Q: The target is the thioredoxin domain-containing protein from Barbavirus, possibly just one domain of it.

Target sequence: MFDKVVLAGAPWCSSCKGMKDVLNSMGVEYEYIDIDTDNGAVFAQQNRIRSLPTTLFTLGNKTEVVIGSKNVQFLKEFIATFKE

Starting minibinder: DSPLGRKLLSKLDKKVEKESPKHVKKFYKDMKKAFKKAAKKARKEYDEEDYENILMTGYEMTLHAINELNKLPKKEALKLSKKYYNRFVNFFQ

Structure prediction before any mutation:
Amino acid sequence: MFDKVVLAGAPWCSSCKGMKDVLNSMGVEYEYIDIDTDNGAVFAQQNRIRSLPTTLFTLGNKTEVVIGSKNVQFLKEFIATFKE
Amino acid sequence: DSPLGRKLLSKLDKKVEKESPKHVKKFYKDMKKAFKKAAKKARKEYDEEDYENILMTGYEMTLHAINELNKLPKKEALKLSKKYYNRFVNFFQ
């Protein structure tokens, strides 16, 4: 279980739904942030987000970034590598 | 400019030419300059996959803005266009 998972997206982002569906299907809890809001824009600047969707996974002192929409297989491998 | 970038800008050019009033066309001219600047910067800093994701995001952000501005009376569209332009520039800086 991650300490924090944040999915950055927007209502106009066509591939963001796919990433939401994948995370939900894997039972990964995440906070959604809309970069088309004042708070979301600040978050995007602070984290140097330049494309959507972008997902930040934090466990302990380690934060890893997944850029783009990914499938379940990719994320299973990512999570396995992340724990090691 | 890349093949994907040219394709995406061509789609936006055609939409604005056919559907948009003068004030939205002017907004698009400014956004197009910003998009090209962001694309040029991203080309230098990112690998091909990440670069293409950045182009798609910029395209969808611009398309969304054009669609929303087309729906509004001129006075409201001019006010909102400043917000969209600033949001775009800040996101890709």

All structures here are computed, so every effect on binding is a prediction rather than a measurement.

The first mutant combines T57F and Q93Y. Binder T57 rests against target W12, S51 and L52 and hydrogen-bonds to the L52 backbone, while the binder's Q93 backbone bonds to target R50. What happens?

A: It is predicted to destabilize the complex severely. F57 reaches more of the target but loses the hydrogen bond, and Y93 only grazes target R50. Either loss could matter.

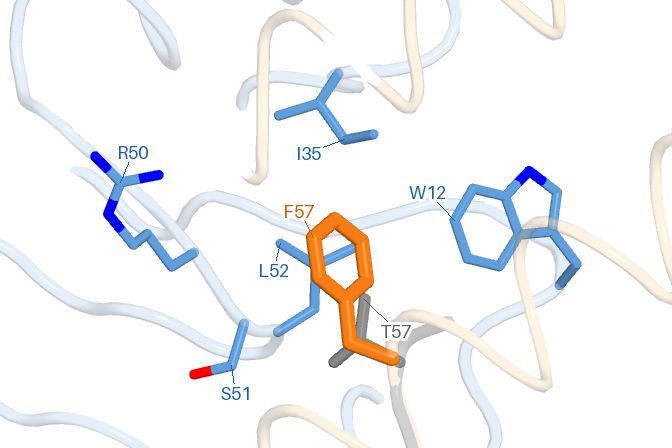
T57F beside target W12, I35 and R50–L52, with the old side chain gray, the new one orange and target residues blue. Each close-up shows one of several predicted models, with close polar atoms joined by dashes; the text goes by what most predictions agree on, which may be fewer bonds.

Q: What about A65Y with L80E? Neither original residue holds a steady target contact.

A: The pair is expected to enhance affinity and becomes the working design. Y65 lies against target D36 and hydrogen-bonds to it, while E80 makes no lasting contact. The new bond may help, but its share is unclear.

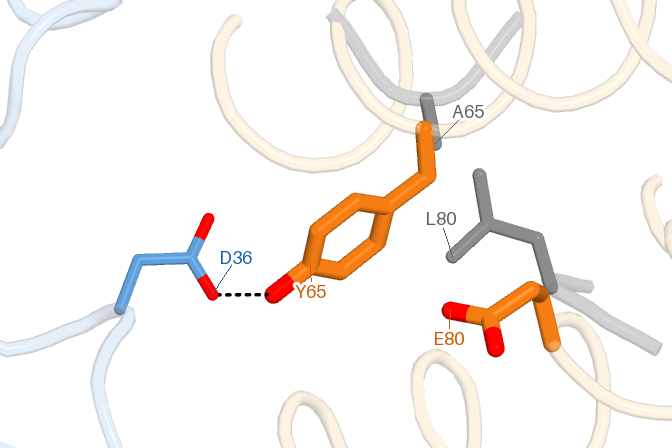
A65Y and L80E, with target D36.

Q: Next come E60Q, Y65I and F91L. E60 touches target W12 and bonds to the side chain and backbone of S14. Y65 holds target D36, and F91 nestles among target I35, A44 and I49–L52.

A: A large drop in affinity is expected. Q60 loses the backbone bond, I65 lets go of the target, and L91 merely brushes its pocket. Leucine probably fills that space less well than an aromatic ring.

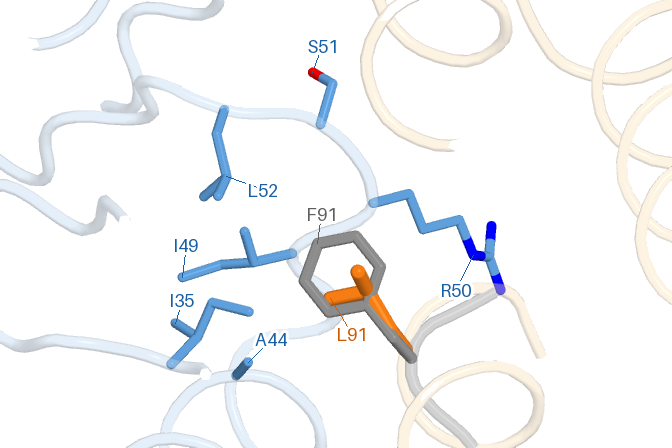
F91L among target I35, A44 and I49–L52.

Q: And T57L, H64N and Q93R? T57 and Q93 make their bonds to target L52 and R50, and H64 leans on target W12.

A: These are predicted to be highly damaging. N64 and R93 keep their predecessors' contacts, but L57 has no hydroxyl for the target's L52 backbone. Contacts with target K70, I67 and the S14 backbone also disappear, suggesting a shifted fit.

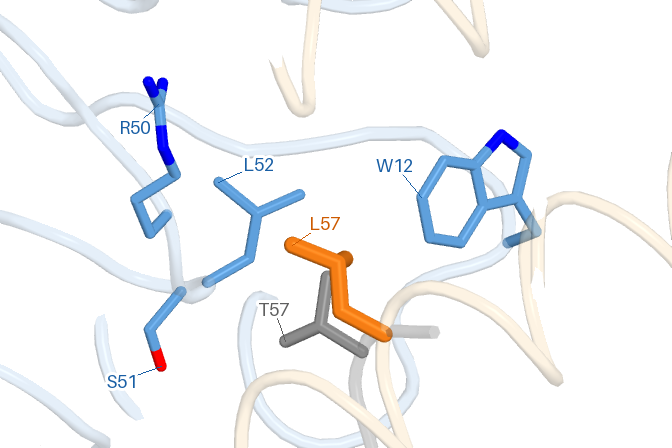
T57L beside target W12 and R50–L52.

Q: How do K41L, D50Y and F91W fare? Binder K41 sits near the like-charged target R50, D50 touches target I67, and F91 fills its pocket.

A: The modelled complex is greatly destabilized. L41 removes the like-charge pairing, Y50 adds target S51, and W91 keeps the pocket contacts while bonding to the target's R50 backbone. Those contacts don't explain the result, though tryptophan may be too bulky.

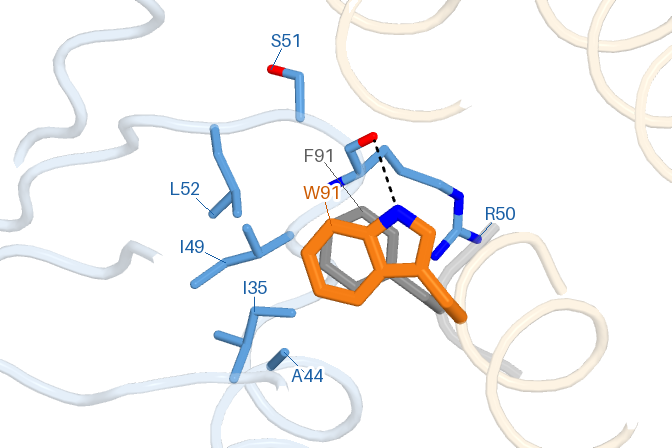
F91W among target I35, A44 and I49–L52.

Q: Suppose T57L is paired with F91R, replacing the threonine bonded to target L52 and the ring in the pocket?

A: That is expected to reduce affinity sharply. No reliable binding arrangement emerges, so new contacts can't be described. Burying a charge in a largely nonpolar pocket is plausibly costly, as is removing the hydroxyl.

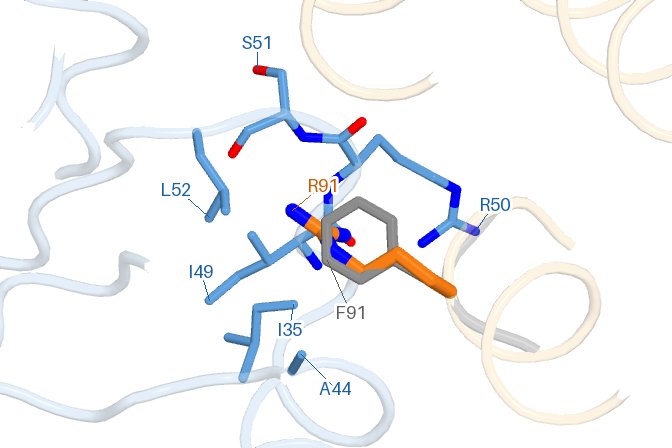
F91R laid onto the earlier design's pose, with target I35, A44 and I49–L52.

Q: What of E52K and Y65A? Binder E52 has no steady target partner, and Y65 bonds to target D36.

A: They are predicted to be tolerated, with little difference, and the working design stays. Neither new residue engages the target, and R87 slips off target T37. The tyrosine's bond therefore looks dispensable.

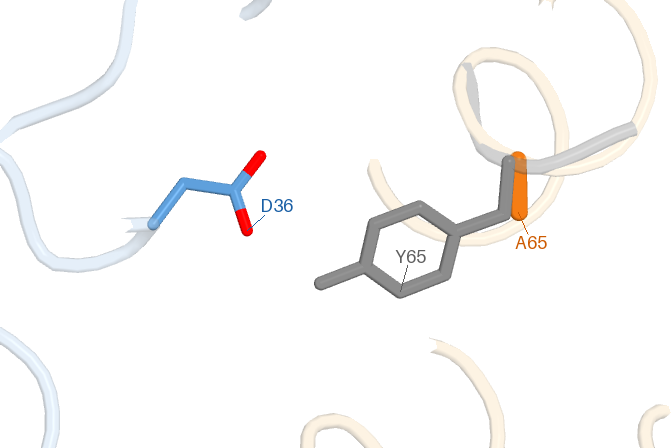
Y65A, with target D36.

Q: Now D50Y, L78K and S81M. Only D50 touches the target, at I67.

A: This set is predicted to be advantageous and is carried forward. Y50 spreads across target R50, S51 and I67, while K78 and M81 stay off the interface. The ring's broader coverage may help, although no mutant tests it alone.

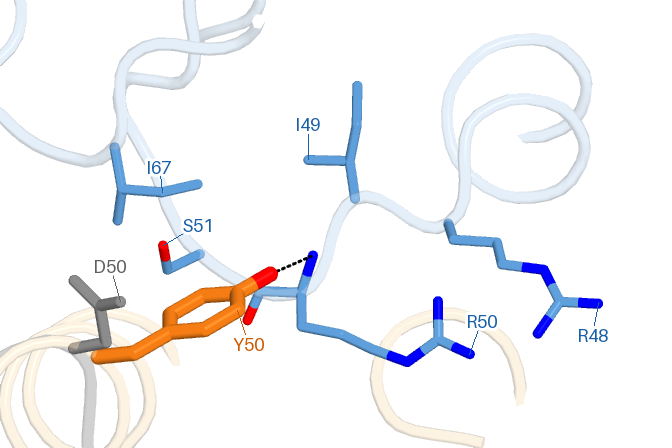
D50Y beside target R48–S51 and I67.

Q: Take E60M, R87H and F92M. E60 bonds to target S14, and F92 skims target R50. R87 forms salt bridges with target D36 and D38, bonds to the D36 backbone and touches T37.

A: Affinity is expected to fall. M60 meets target W12 and C13 without bonding to S14. H87 bonds to target D36 and the I35 backbone but forms no salt bridges, and M92 still only skims the target. Losing the charged side chains is a likely cause.

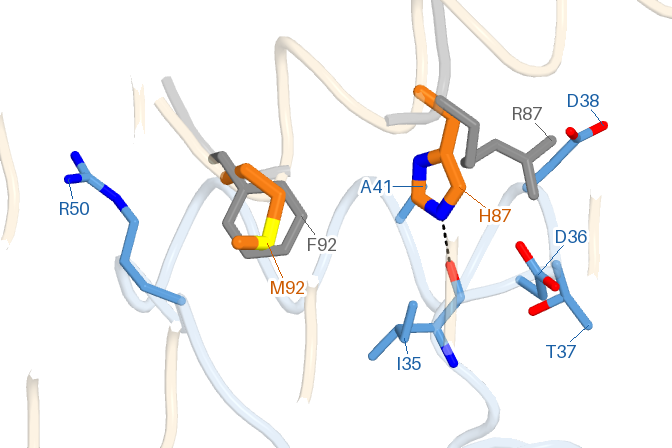
R87H and F92M, with target I35–D38, A41 and R50.

Q: And I54V with R87N? I54 rests on target R50, and R87 pairs with the target's two aspartates.

A: The combination is predicted to destabilize the complex. V54 still meets target R50, though Y50 no longer does, and N87 hardly reaches target D36. Asparagine seems to lack the length and charge for this acidic loop.

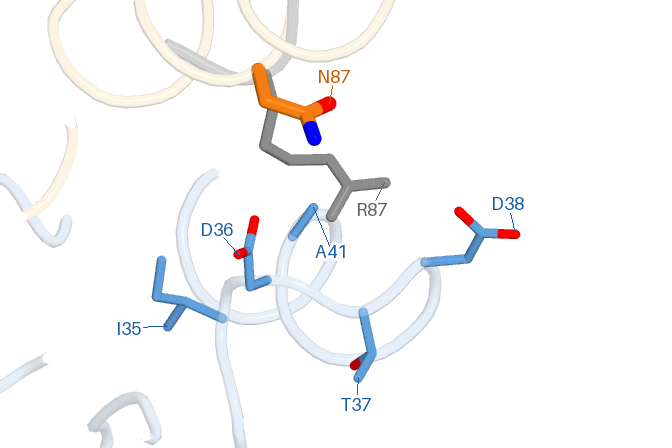
R87N beside target I35–D38 and A41.

Q: What if E60L and F91L replace the glutamate at target S14 and the pocket phenylalanine?

A: The prediction is that they are damaging. L60 retains only target W12, and L91 again sits loosely. A nonpolar residue at 60 cannot supply the hydrogen bonds, so both changes may contribute.

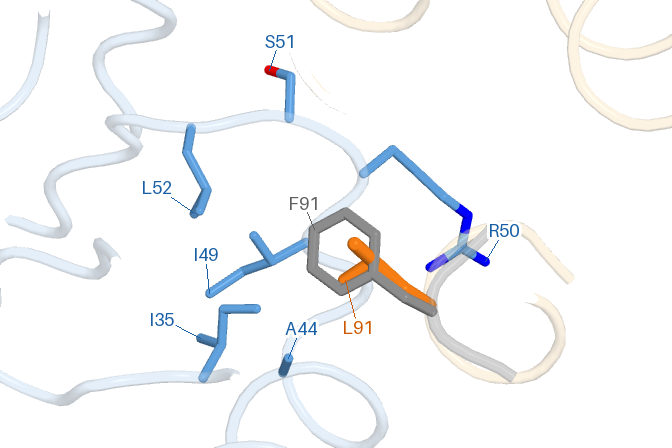
F91L with target I35, A44 and I49–L52.

Q: How about I54V and E60D, shortening the residues at target R50 and S14?

A: They are expected to reduce affinity. D60 keeps both bonds to target S14, but V54 makes only glancing contact and Y50 leaves target R50. Looser packing or aspartate's shorter reach could be responsible.

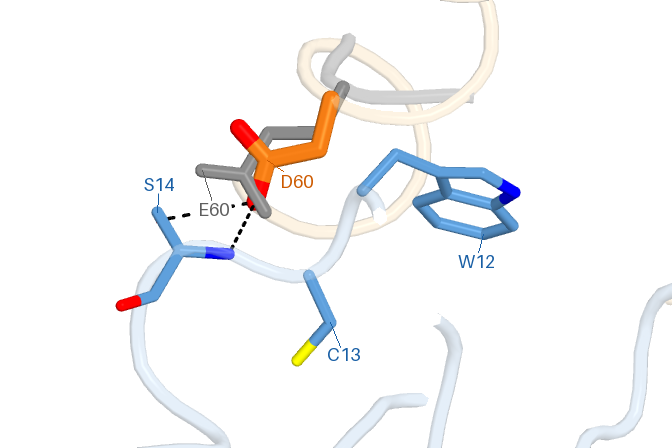
E60D beside target W12, C13 and S14.

Q: Then K7S and G58M, where neither original residue steadily contacts the target?

A: This mutant is predicted to stabilize the complex and takes over as the working design. Neither replacement engages the target, so contacts offer no direct explanation. Methionine might steady the binder's third helix, since glycine is a poor helix former.

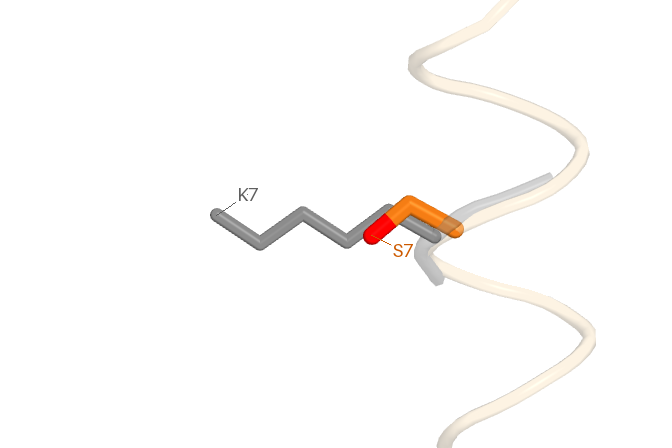
K7S, with no target residue close enough to draw.

Q: What follows from Y65D, R87M and F92H? Y65 holds target D36, R87 bridges target D36 and D38, and F92 now lies against target R50.

A: Lower affinity is expected. D65 loses contact, H92 barely reaches the target, and M87 touches target D36 and A41 without salt bridges. Again, the acidic loop appears to prefer a positive partner.

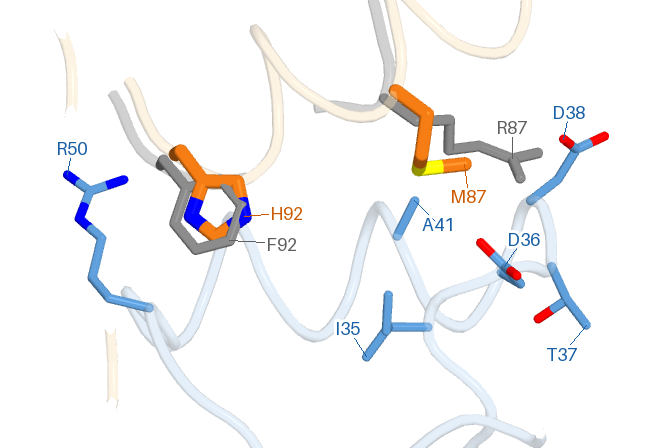
R87M and F92H, with target I35–D38, A41 and R50.

Q: Consider E60T, M61V and N90Q. E60 and M61 both touch target W12, E60 also bonds to target S14, and N90 has no steady partner.

A: Heavy damage to binding is predicted. T60 and V61 still meet target W12, and Q90 brushes target Q45, but the S14 bonds vanish and T57 leaves W12. Short, branched side chains may fit this stretch of helix poorly.

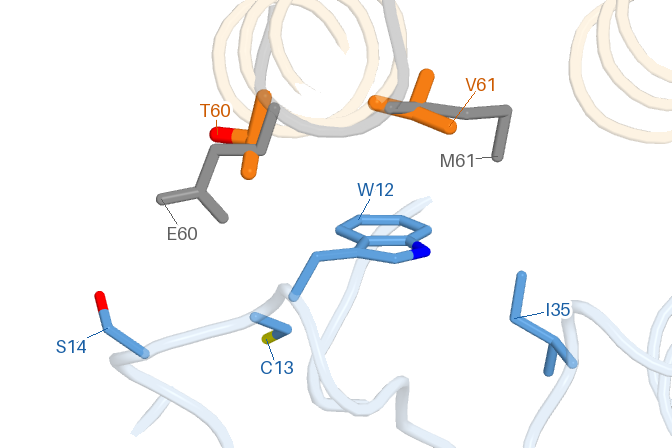
E60T and M61V, with target W12–S14 and I35.

Q: And Y50D, I54V and N67D? Y50 covers target R50 and I67, I54 touches target R50, and binder N67 has no steady contact.

A: They are predicted to be roughly neutral and are not kept. D50 retains target I67, V54 moves to target S51, and N53 gains hydrogen bonds to target S51 and the L52 backbone. These may offset the lost packing, so neither Y50 nor I54 seems essential.

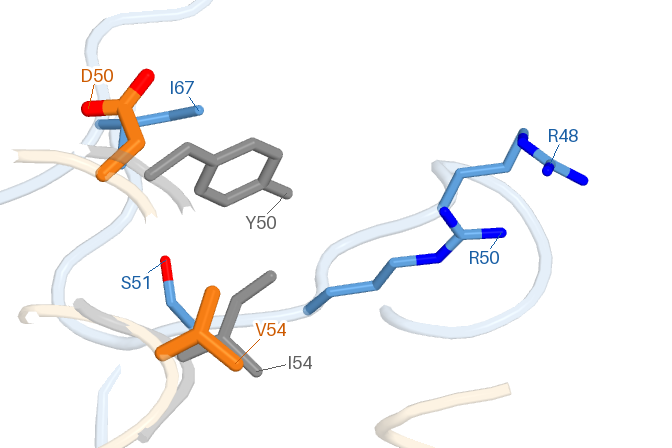
Y50D and I54V, with target R48, R50, S51 and I67.

Q: What about I54H and H64L, at the residues resting on target R50 and W12?

A: Affinity is expected to drop steeply. H54 bonds to the target's R50 backbone instead of packing there, and L64 still touches target W12. N53 gains the same bonds as before but leaves target I67, and Y50 leaves target R50. Position 54 may need nonpolar packing, or 64 its ring.

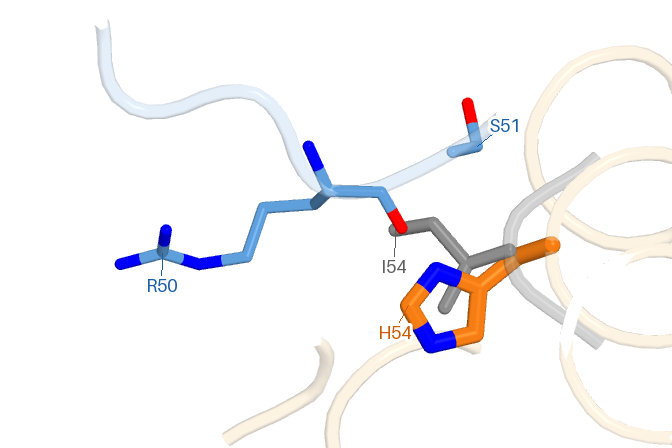
I54H beside target R50 and S51.

Q: Which design is best overall?

A: The one carrying K7S, D50Y, G58M, A65Y, L78K, L80E and S81M. It is predicted to bind far better than the start, with a confidently modelled interface.

Final sequence: DSPLGRSLLSKLDKKVEKESPKHVKKFYKDMKKAFKKAAKKARKEYDEEYYENILMTMYEMTLHYINELNKLPKKEAKKEMKKYYNRFVNFFQ

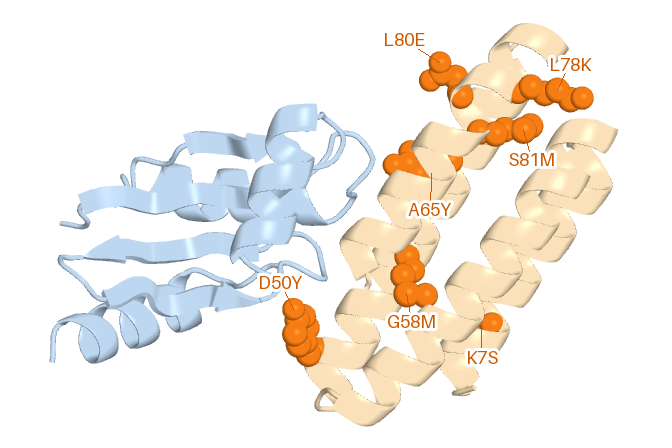
The final complex, with the target pale blue, the binder pale orange and side chains that differ from the start as orange spheres.

Q: What does this target want from a binder?

A: The predictions favor phenylalanine at binder position 91 for the pocket by target I35 and I49, and threonine at 57 to bond with the target's L52 backbone. They also favor glutamate at 60 for target S14, arginine at 87 for target D36 and D38, and M61 and H64 against target W12. A nonpolar residue suits 54, beside target R50, while the tyrosines at 50 and 65 look optional.

They disfavor resizing or charging 91, putting bulky hydrophobic residues at 57, and removing the charges at 60 and 87. Because changes always came in groups, each individual preference remains an inference.